Client: The target is an EsaB/YukD family protein from Paenibacillus.

Target sequence: MEYVMVTLKAGTVEADLKLPSEIPVSELLEMLEEPLALKKPQRRRLQAEPLGRILESARSLEEEGVSHGALLTLIGEE

Starting nanobody, numbered sequentially along the chain: EVQLLESGGGLVQPGGSLRLSCAASGFTFSSYVMSWVRQAPGKGPEWVSGIGRYPGMEYYARSVKGRFTISRDNSKNTLYLQMNSLRAEDTAVYYCARIPSGGSGSMGTLNYDYRGQGTLVTVSS

A model of the two together, with the target as the first chain:
Amino acid sequence: MEYVMVTLKAGTVEADLKLPSEIPVSELLEMLEEPLALKKPQRRRLQAEPLGRILESARSLEEEGVSHGALLTLIGEE
Amino acid sequence: EVQLLESGGGLVQPGGSLRLSCAASGFTFSSYVMSWVRQAPGKGPEWVSGIGRYPGMEYYARSVKGRFTISRDNSKNTLYLQMNSLRAEDTAVYYCARIPSGGSGSMGTLNYDYRGQGTLVTVSS
Repeated sequence: MEYVMVTLKAGTVEADLKLPSEIPVSELLEMLEEPLALKKPQRRRLQAEPLGRILESARSLEEEGVSHGALLTLIGEE
Repeated sequence: EVQLLESGGGLVQPGGSLRLSCAASGFTFSSYVMSWVRQAPGKGPEWVSGIGRYPGMEYYARSVKGRFTISRDNSKNTLYLQMNSLRAEDTAVYYCARIPSGGSGSMGTLNYDYRGQGTLVTVSS
């Protein structure tokens, strides 16, 4: 399984993560539910820098072109 | 009974490396998110790193970015922390911790249900 190293910003939490790069963002958000205690992970999105855009939930980090060292910001309504 | 037994601590010079191990027993190790927390002398506890139940999901405090690597070997019921480029501020007792299922969160928090007795890491010239 391919991986990417990113920084995640989620509210006051900021951490470096190793994430699988070939699964959909929607699945990544479900995996993050427990670590971040998310109430409605399906309503959340990831914004990526330096790409400068919100990632499509059905696409993987690899498909979206997310590189090592990217910043992913967890956005959206809880 | 849940047991977590840390080992591998010691005295090391700045810039050095240590590998910590945590032998787990008394529970289905592969079913739990695991973490390392540390407590420096005279200070409160600090979350260091966590590793998920799902393959390839690891998370790290910014203070250890690029220097520490968490891993697990489910066939040996063992959690590891590889510590490189050690600094004086890494001096602490390091604890292996199990994160309760049904979770209130583990990333960046100290929410565990069991921890070990700890292993001392001293980084000093």

Consultant: Every structure and binding outcome here is predicted by computation rather than measured.

Client: What does the substitution Gly103 to Tyr do in the binder's CDR3?

Consultant: Predicted binding is much weaker than for the starting design, which remains the incumbent. Gly103 has no stable contact with the target, yet with tyrosine the binder cannot be reliably placed. The loop may depend on glycine's flexibility or small size.

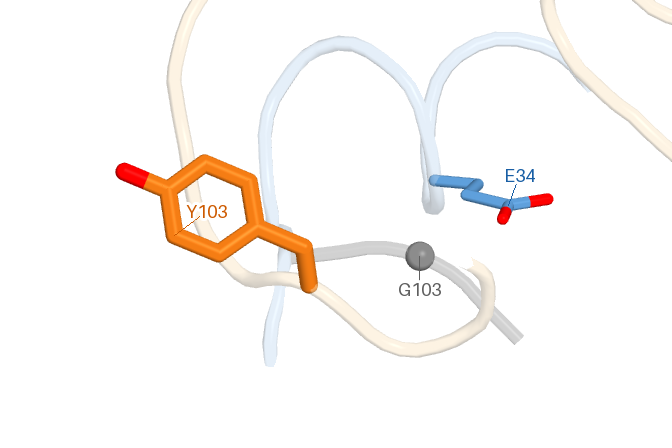
Gly103 to Tyr near target Glu34, with the old residue in gray, the new in orange and the target's residues in blue. Throughout, dashed lines are the polar contacts of just the one model drawn; the description keeps to bonds found in a majority of the models.

Client: How about Ser104 to Gly, Ser106 to Gly and Met107 to Phe, all in CDR3?

Consultant: This variant underperforms in silico. Met107 lies against the target's nonpolar Leu8, Val13, Ala15, Leu17, Pro35 and Leu36, and phenylalanine keeps all but Val13. Positions 106 and 107 both lose their backbone hydrogen bonds to target Pro35, while 104 still grazes target Ala37. Losing those bonds may loosen the loop, though no single substitution can be blamed.

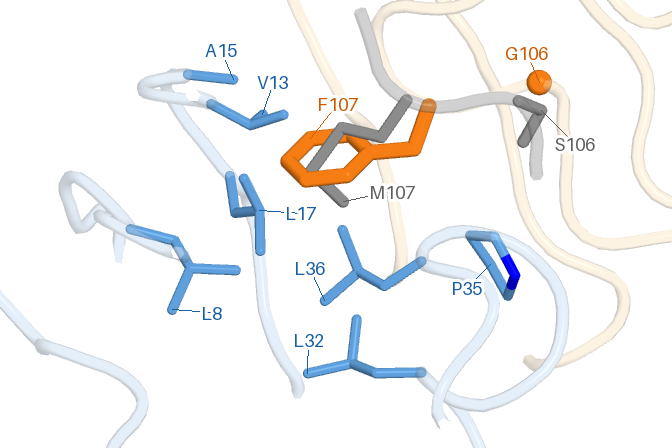
Met107 to Phe and Ser106 to Gly, with target Leu8, Val13, Ala15, Leu17, Pro35 and Leu36.

Client: And Ser101 to Arg with Ser106 to Gly, in the same loop?

Consultant: Predicted binding is greatly improved, and this becomes the incumbent. Ser101 only brushes target Glu34, whereas the longer, positive arginine forms a salt bridge with it. Gly106 keeps the backbone bond to target Pro35. The binder's Gly102 also gains a backbone hydrogen bond to Glu34, and its Met57 reaches target Pro20. Charge pairing is a plausible cause, but the two substitutions share the credit.

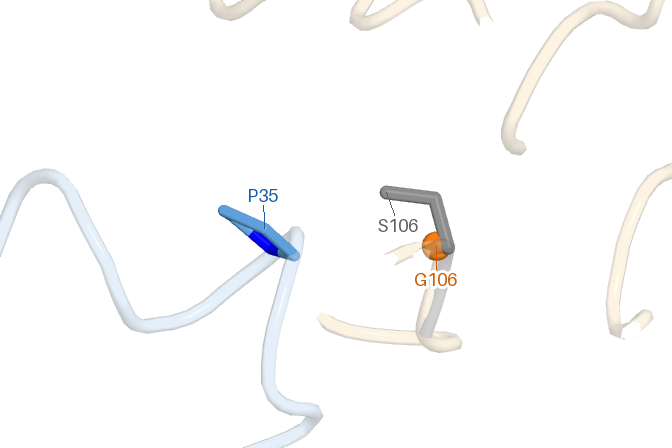
Ser106 to Gly beside target Pro35.

Client: With those carried forward, what about Tyr54 to Ile in CDR2?

Consultant: It is predicted to be severely damaging. Both side chains rest against target Met31, so the contacts do not explain the loss. A flat ring may fit there better than branched isoleucine.

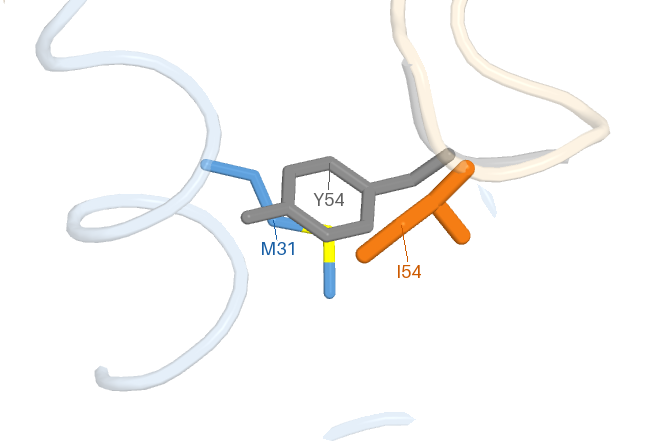
Tyr54 to Ile beside target Met31.

Client: Suppose CDR3 takes Gly105 to Ser, Gly106 to Ser and Met107 to Ser.

Consultant: That variant is far less likely to bind, by the model. In the incumbent, this stretch makes backbone hydrogen bonds to target Glu34 and Pro35, and Met107 covers the nonpolar patch. With three serines, no dependable bound arrangement emerges. Small, polar serine is probably a poor cover for that patch, although losing the glycines may also matter.

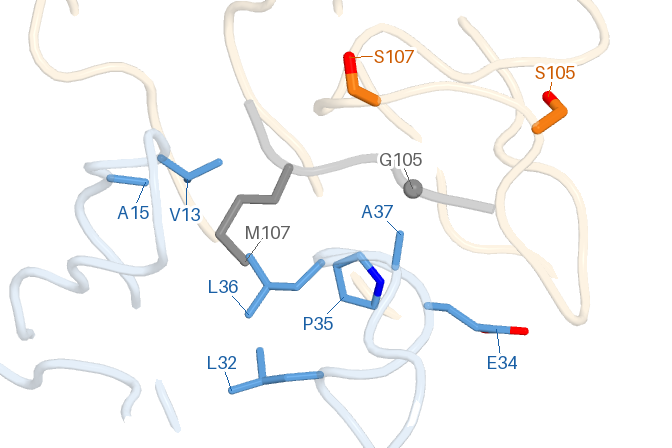
Met107 to Ser and Gly105 to Ser, overlaid on the incumbent's pose, with target Val13, Ala15, Glu34, Pro35 and Leu36.

Client: What of Val33 to Pro in CDR1, with Ser104 to Gly and Gly106 to Ser in CDR3?

Consultant: Predicted binding is sharply reduced. Position 33 loses a faint contact with target Pro35, position 104 loses one with target Glu34, and Ser106 keeps the backbone bond to Pro35. Elsewhere, the binder's Arg101 loses its salt bridge to Glu34 and its Met57 leaves target Pro20. This suggests that the substitutions together shift the neighboring loops.

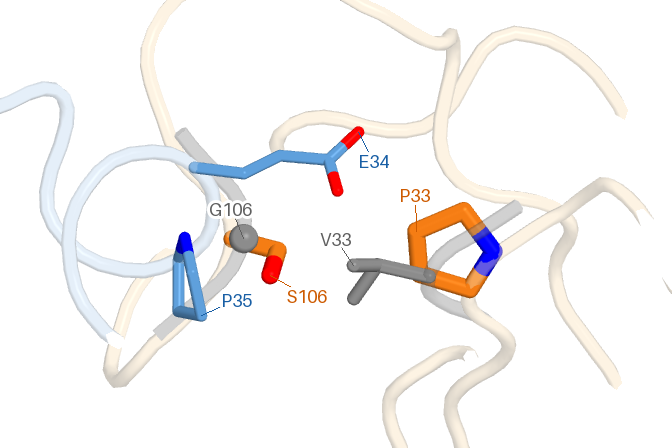
Gly106 to Ser and Val33 to Pro, with target Glu34 and Pro35.

Client: How does Pro55 to Phe fare in CDR2?

Consultant: Predicted binding is essentially unchanged, so the incumbent keeps Pro55. Proline just skims target Pro20. Phenylalanine settles against target Met1, Pro20, Ile23 and Met31 and adds a backbone hydrogen bond to target Tyr3. There seems to be room for a ring, but the extra contacts bring no clear benefit.

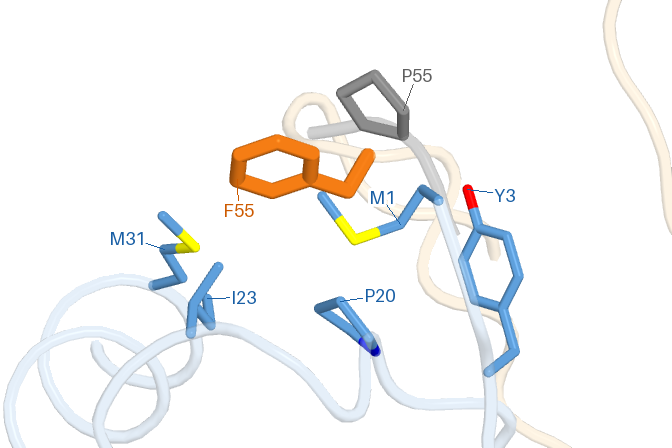
Pro55 to Phe among target Met1, Tyr3, Pro20, Ile23 and Met31.

Client: And Gly106 to Ser with Met107 to Ser in CDR3?

Consultant: The pair underperforms badly in silico. The incumbent bonds to the backbone of target Pro35 through both positions and lays methionine across the nonpolar patch, whereas the variant has no trustworthy placement. Gly105 is retained here, so replacing it is not needed for such a loss. The missing methionine is a likely contributor, but its effect is not isolated.

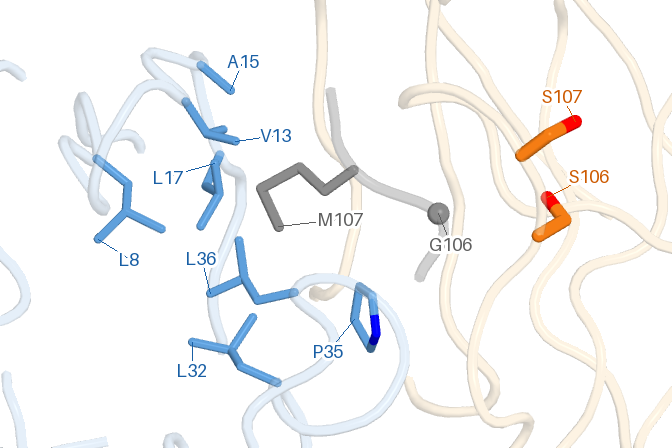
Met107 to Ser and Gly106 to Ser, overlaid on the incumbent's pose, with target Leu8, Val13, Ala15, Leu17, Pro35 and Leu36.

Client: What happens with Val33 to Tyr in CDR1 and Gly105 to Asn in CDR3?

Consultant: Predicted binding is far weaker. Tyrosine presses on target Glu34 and Pro35, which valine hardly reaches, and hydrogen-bonds to the backbone of target Met31. However, Asn105 trades glycine's backbone bond to Glu34 for glancing contacts, and binder Gly102 loses its bond to Glu34 too. Disturbing CDR3 may outweigh whatever the ring adds.

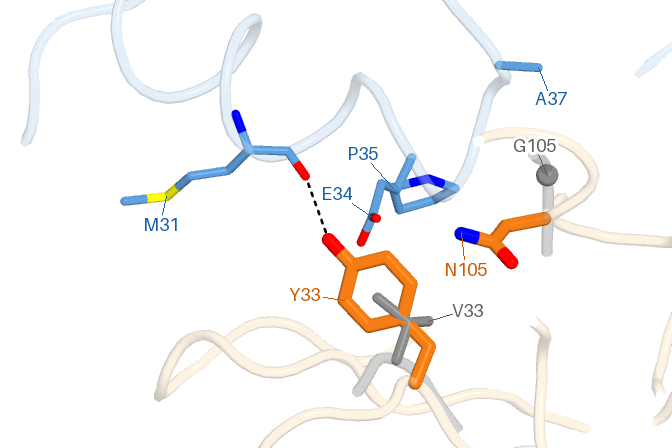
Gly105 to Asn and Val33 to Tyr, with target Met31, Glu34, Pro35 and Ala37.

Client: What about Gly108 to Tyr in CDR3?

Consultant: It outperforms the incumbent in silico and takes its place. Glycine makes no lasting contact, while tyrosine covers target Val13, Ala15 and Leu36. The binder's Met107 withdraws from target Val13, Ala15 and Leu17, but its Val33 now sits against target Pro35 and its Tyr59 against Leu36. The nonpolar patch apparently benefits from a substantial side chain at 108.

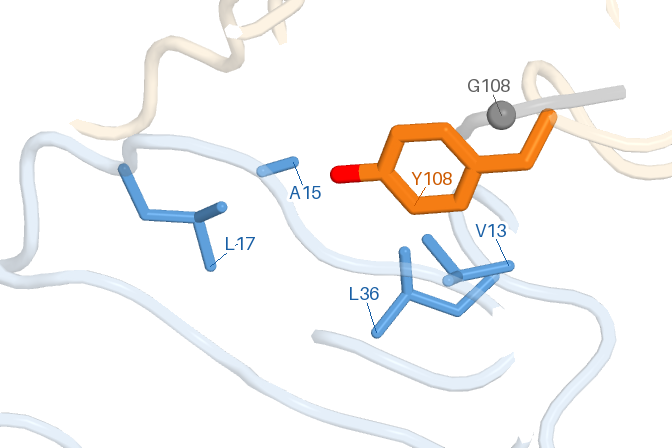
Gly108 to Tyr with target Val13, Ala15, Leu17 and Leu36.

Client: How do Pro55 to Tyr and Glu58 to Trp in CDR2 do alongside Gly103 to Lys in CDR3?

Consultant: Together they are predicted to be damaging. Trp58 keeps the backbone bond and packing with target Lys18 and adds target Tyr3, but cannot form glutamate's salt bridge to Lys18. Lys103 goes from glycine's light contacts to a salt bridge with target Glu33, and position 55 stays marginal. The lost charge pair may matter more than the new one.

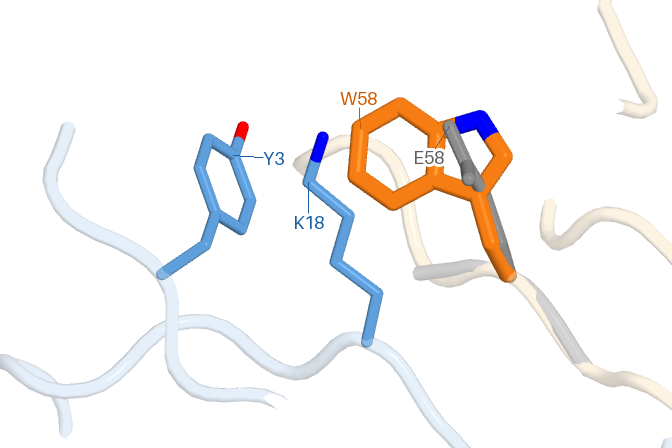
Glu58 to Trp with target Tyr3 and Lys18.

Client: And Glu58 to Thr alone?

Consultant: Predicted binding is reduced. Short, neutral threonine preserves the backbone bond to target Lys18 but gives up both the packing and the salt bridge. A new backbone hydrogen bond from binder Pro55 to target Tyr3 does not appear to compensate.

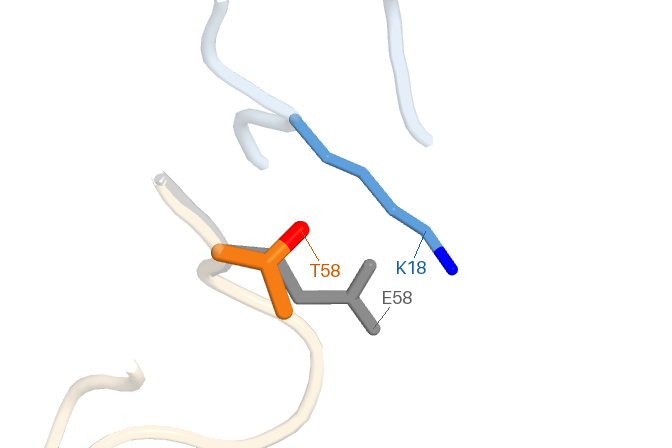
Glu58 to Thr beside target Lys18.

Client: What does Met57 to Asp do, next door in CDR2?

Consultant: By the model, it makes the nanobody much less likely to bind. Met57 nestles among target Pro20, Met31 and Leu32, and with aspartate no convincing complex is predicted. Burying a short, charged side chain among those nonpolar residues is probably costly.

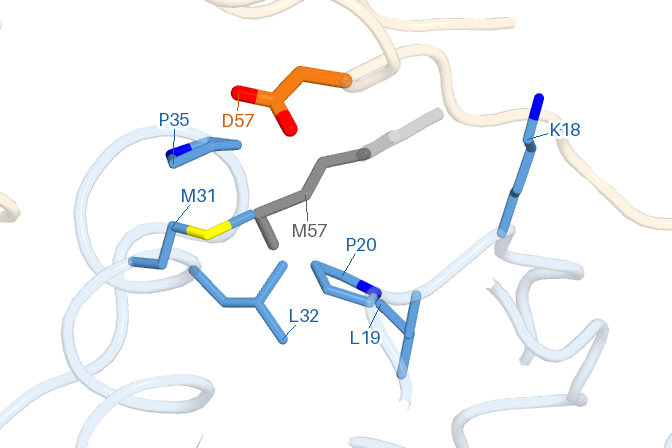
Met57 to Asp with target Lys18, Leu19, Pro20, Met31, Leu32 and Pro35.

Client: How about Tyr59 to Ser in CDR2 with Pro100 to Asn in CDR3?

Consultant: Predicted binding is drastically weaker. Tyr59 spans target Leu17, Leu32, Pro35 and Leu36, while Pro100 has no consistent contact. The variant's position on the target is too uncertain to assign contacts. Removing the ring plausibly leaves a hydrophobic gap, though replacing proline could also reshape CDR3.

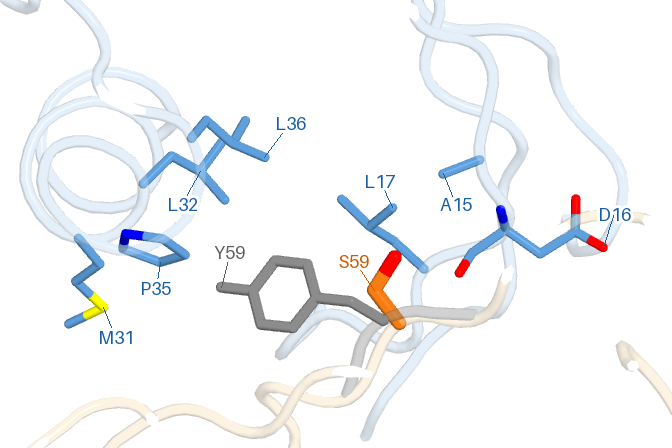
Tyr59 to Ser, overlaid on the incumbent's pose, with target Leu17, Leu32, Pro35 and Leu36.

Client: What about Glu58 to Gln in CDR2?

Consultant: This variant underperforms the incumbent in silico. Glutamine is nearly the same size as glutamate and keeps the backbone bond and packing with target Lys18, losing only the salt bridge. Taken with the threonine and tryptophan variants, that points to the negative charge as the useful feature.

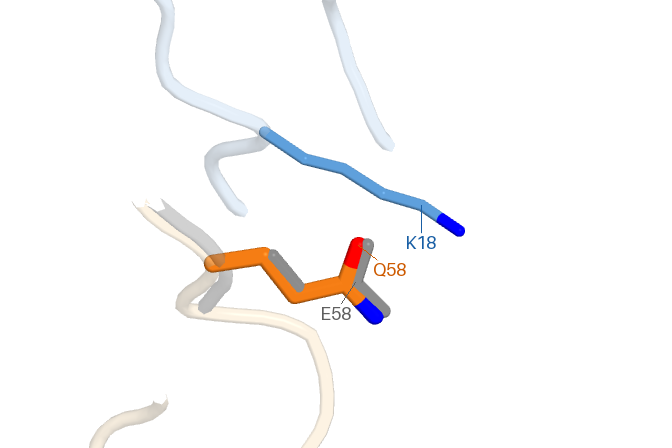
Glu58 to Gln beside target Lys18.

Client: And Gly56 to Ala in CDR2, with Pro100 to Glu and Tyr108 to Leu in CDR3?

Consultant: Predicted binding is stronger, and all three pass into the incumbent. Leu108 keeps nonpolar contact with target Val13 and Leu36 but not Ala15. Position 56 shifts its light contact from target Lys18, Leu19 and Pro20 to Tyr3, and Glu100 just reaches target Glu34. Binder Pro55 takes over from Tyr54 against target Met31, binder Met57 adds Leu19, and binder Gly102 loses its bond to Glu34. The gain may reflect this repacking, but cannot be assigned to one substitution.

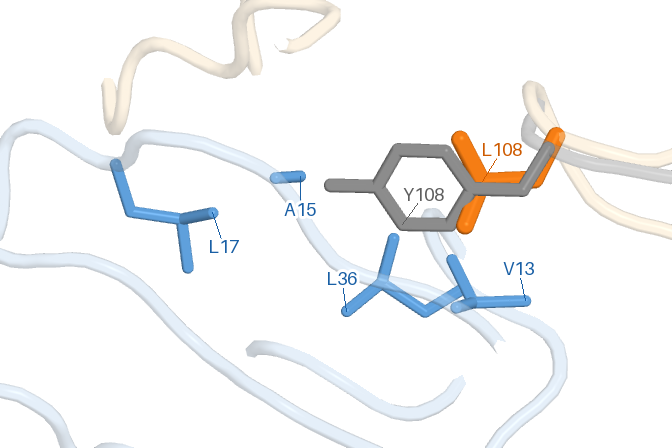
Tyr108 to Leu with target Val13, Ala15, Leu17 and Leu36.

Client: What follows from Gly106 to Lys in CDR3?

Consultant: It is predicted to be highly damaging. Gly106 now lies lightly along the target from Glu34 to Ala37, whereas lysine leans on Ala37 alone. Binder Val33 loses its packing with target Pro35, although binder Met57 gains target Leu28 and Gly102 regains its bond to target Glu34. A long, charged side chain may keep the loop from lying close.

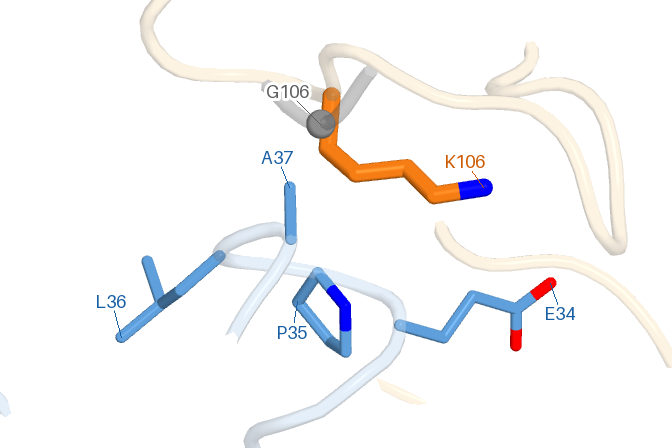
Gly106 to Lys with target Glu34, Pro35, Leu36 and Ala37.

Client: And Ala56 to Leu with Tyr59 to Ile in CDR2?

Consultant: Predicted binding is greatly reduced. Ile59 holds target Leu17 and Leu36 but loses tyrosine's reach to Leu32 and Pro35, and Leu56 makes only slight contacts. The binder's Trp47, Pro55 and Met57 lose target Ala15, Met1 and Pro20 respectively, while its Val33 gains target Glu34. Hydrophobicity alone may not replace the broad ring, though bulk at 56 could contribute.

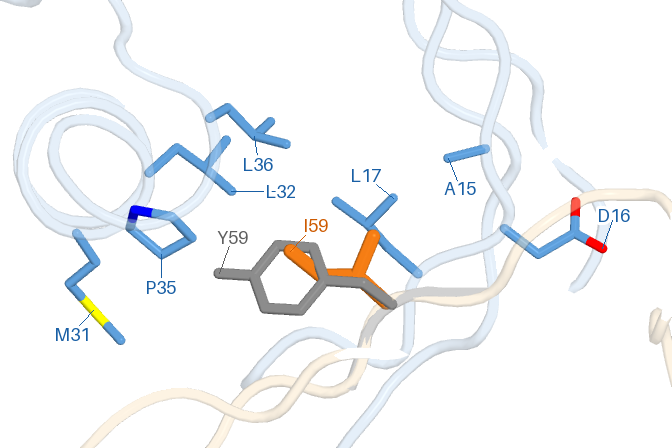
Tyr59 to Ile with target Ala15, Leu17, Leu32, Pro35 and Leu36.

Client: Which design comes out best overall?

Consultant: The one that differs from the start by Gly56 to Ala, Pro100 to Glu, Ser101 to Arg, Ser106 to Gly and Gly108 to Leu. Its predicted binding is far stronger than the starting design's, and its interface is modelled with confidence.

Its sequence: EVQLLESGGGLVQPGGSLRLSCAASGFTFSSYVMSWVRQAPGKGPEWVSGIGRYPAMEYYARSVKGRFTISRDNSKNTLYLQMNSLRAEDTAVYYCARIERGGSGGMLTLNYDYRGQGTLVTVSS

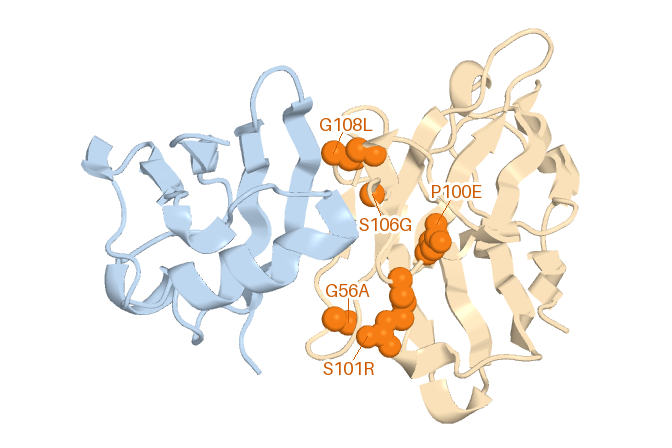
The whole final complex, with the target in pale blue, the binder in pale orange and the side chains that differ from the start as orange spheres.

Client: So what does this target want from a binder?

Consultant: The predictions favor nonpolar cover across the target's strands and helix. The binder's Met57 meets target Leu19, Pro20, Met31 and Leu32, its Tyr59 ring spans Leu17, Leu32, Pro35 and Leu36, and a sizeable hydrophobic residue at 108 covers Val13 and Leu36. Binder Val33 and Met107 hold target Pro35, with Met107 also bonding to its backbone.

They also favor matched polar contacts. The binder's Glu58 and Tyr60 bond backbone to backbone with target Lys18 and Asp16, and its Glu58, Arg53 and Arg62 form salt bridges with target Lys18, Glu34 and Glu14 respectively. Arg101 and Gly106 are favored as a pair, although the Arg101 salt bridge is not among the best design's main contacts.

The predictions argue against neutralizing position 58, putting aspartate at 57 or isoleucine at 54, and placing tyrosine at 103 or lysine at 106. Every combination that replaces Tyr59 or Met107 also underperforms in silico. Extra contacts alone, as with phenylalanine at 55, do not guarantee stronger predicted binding.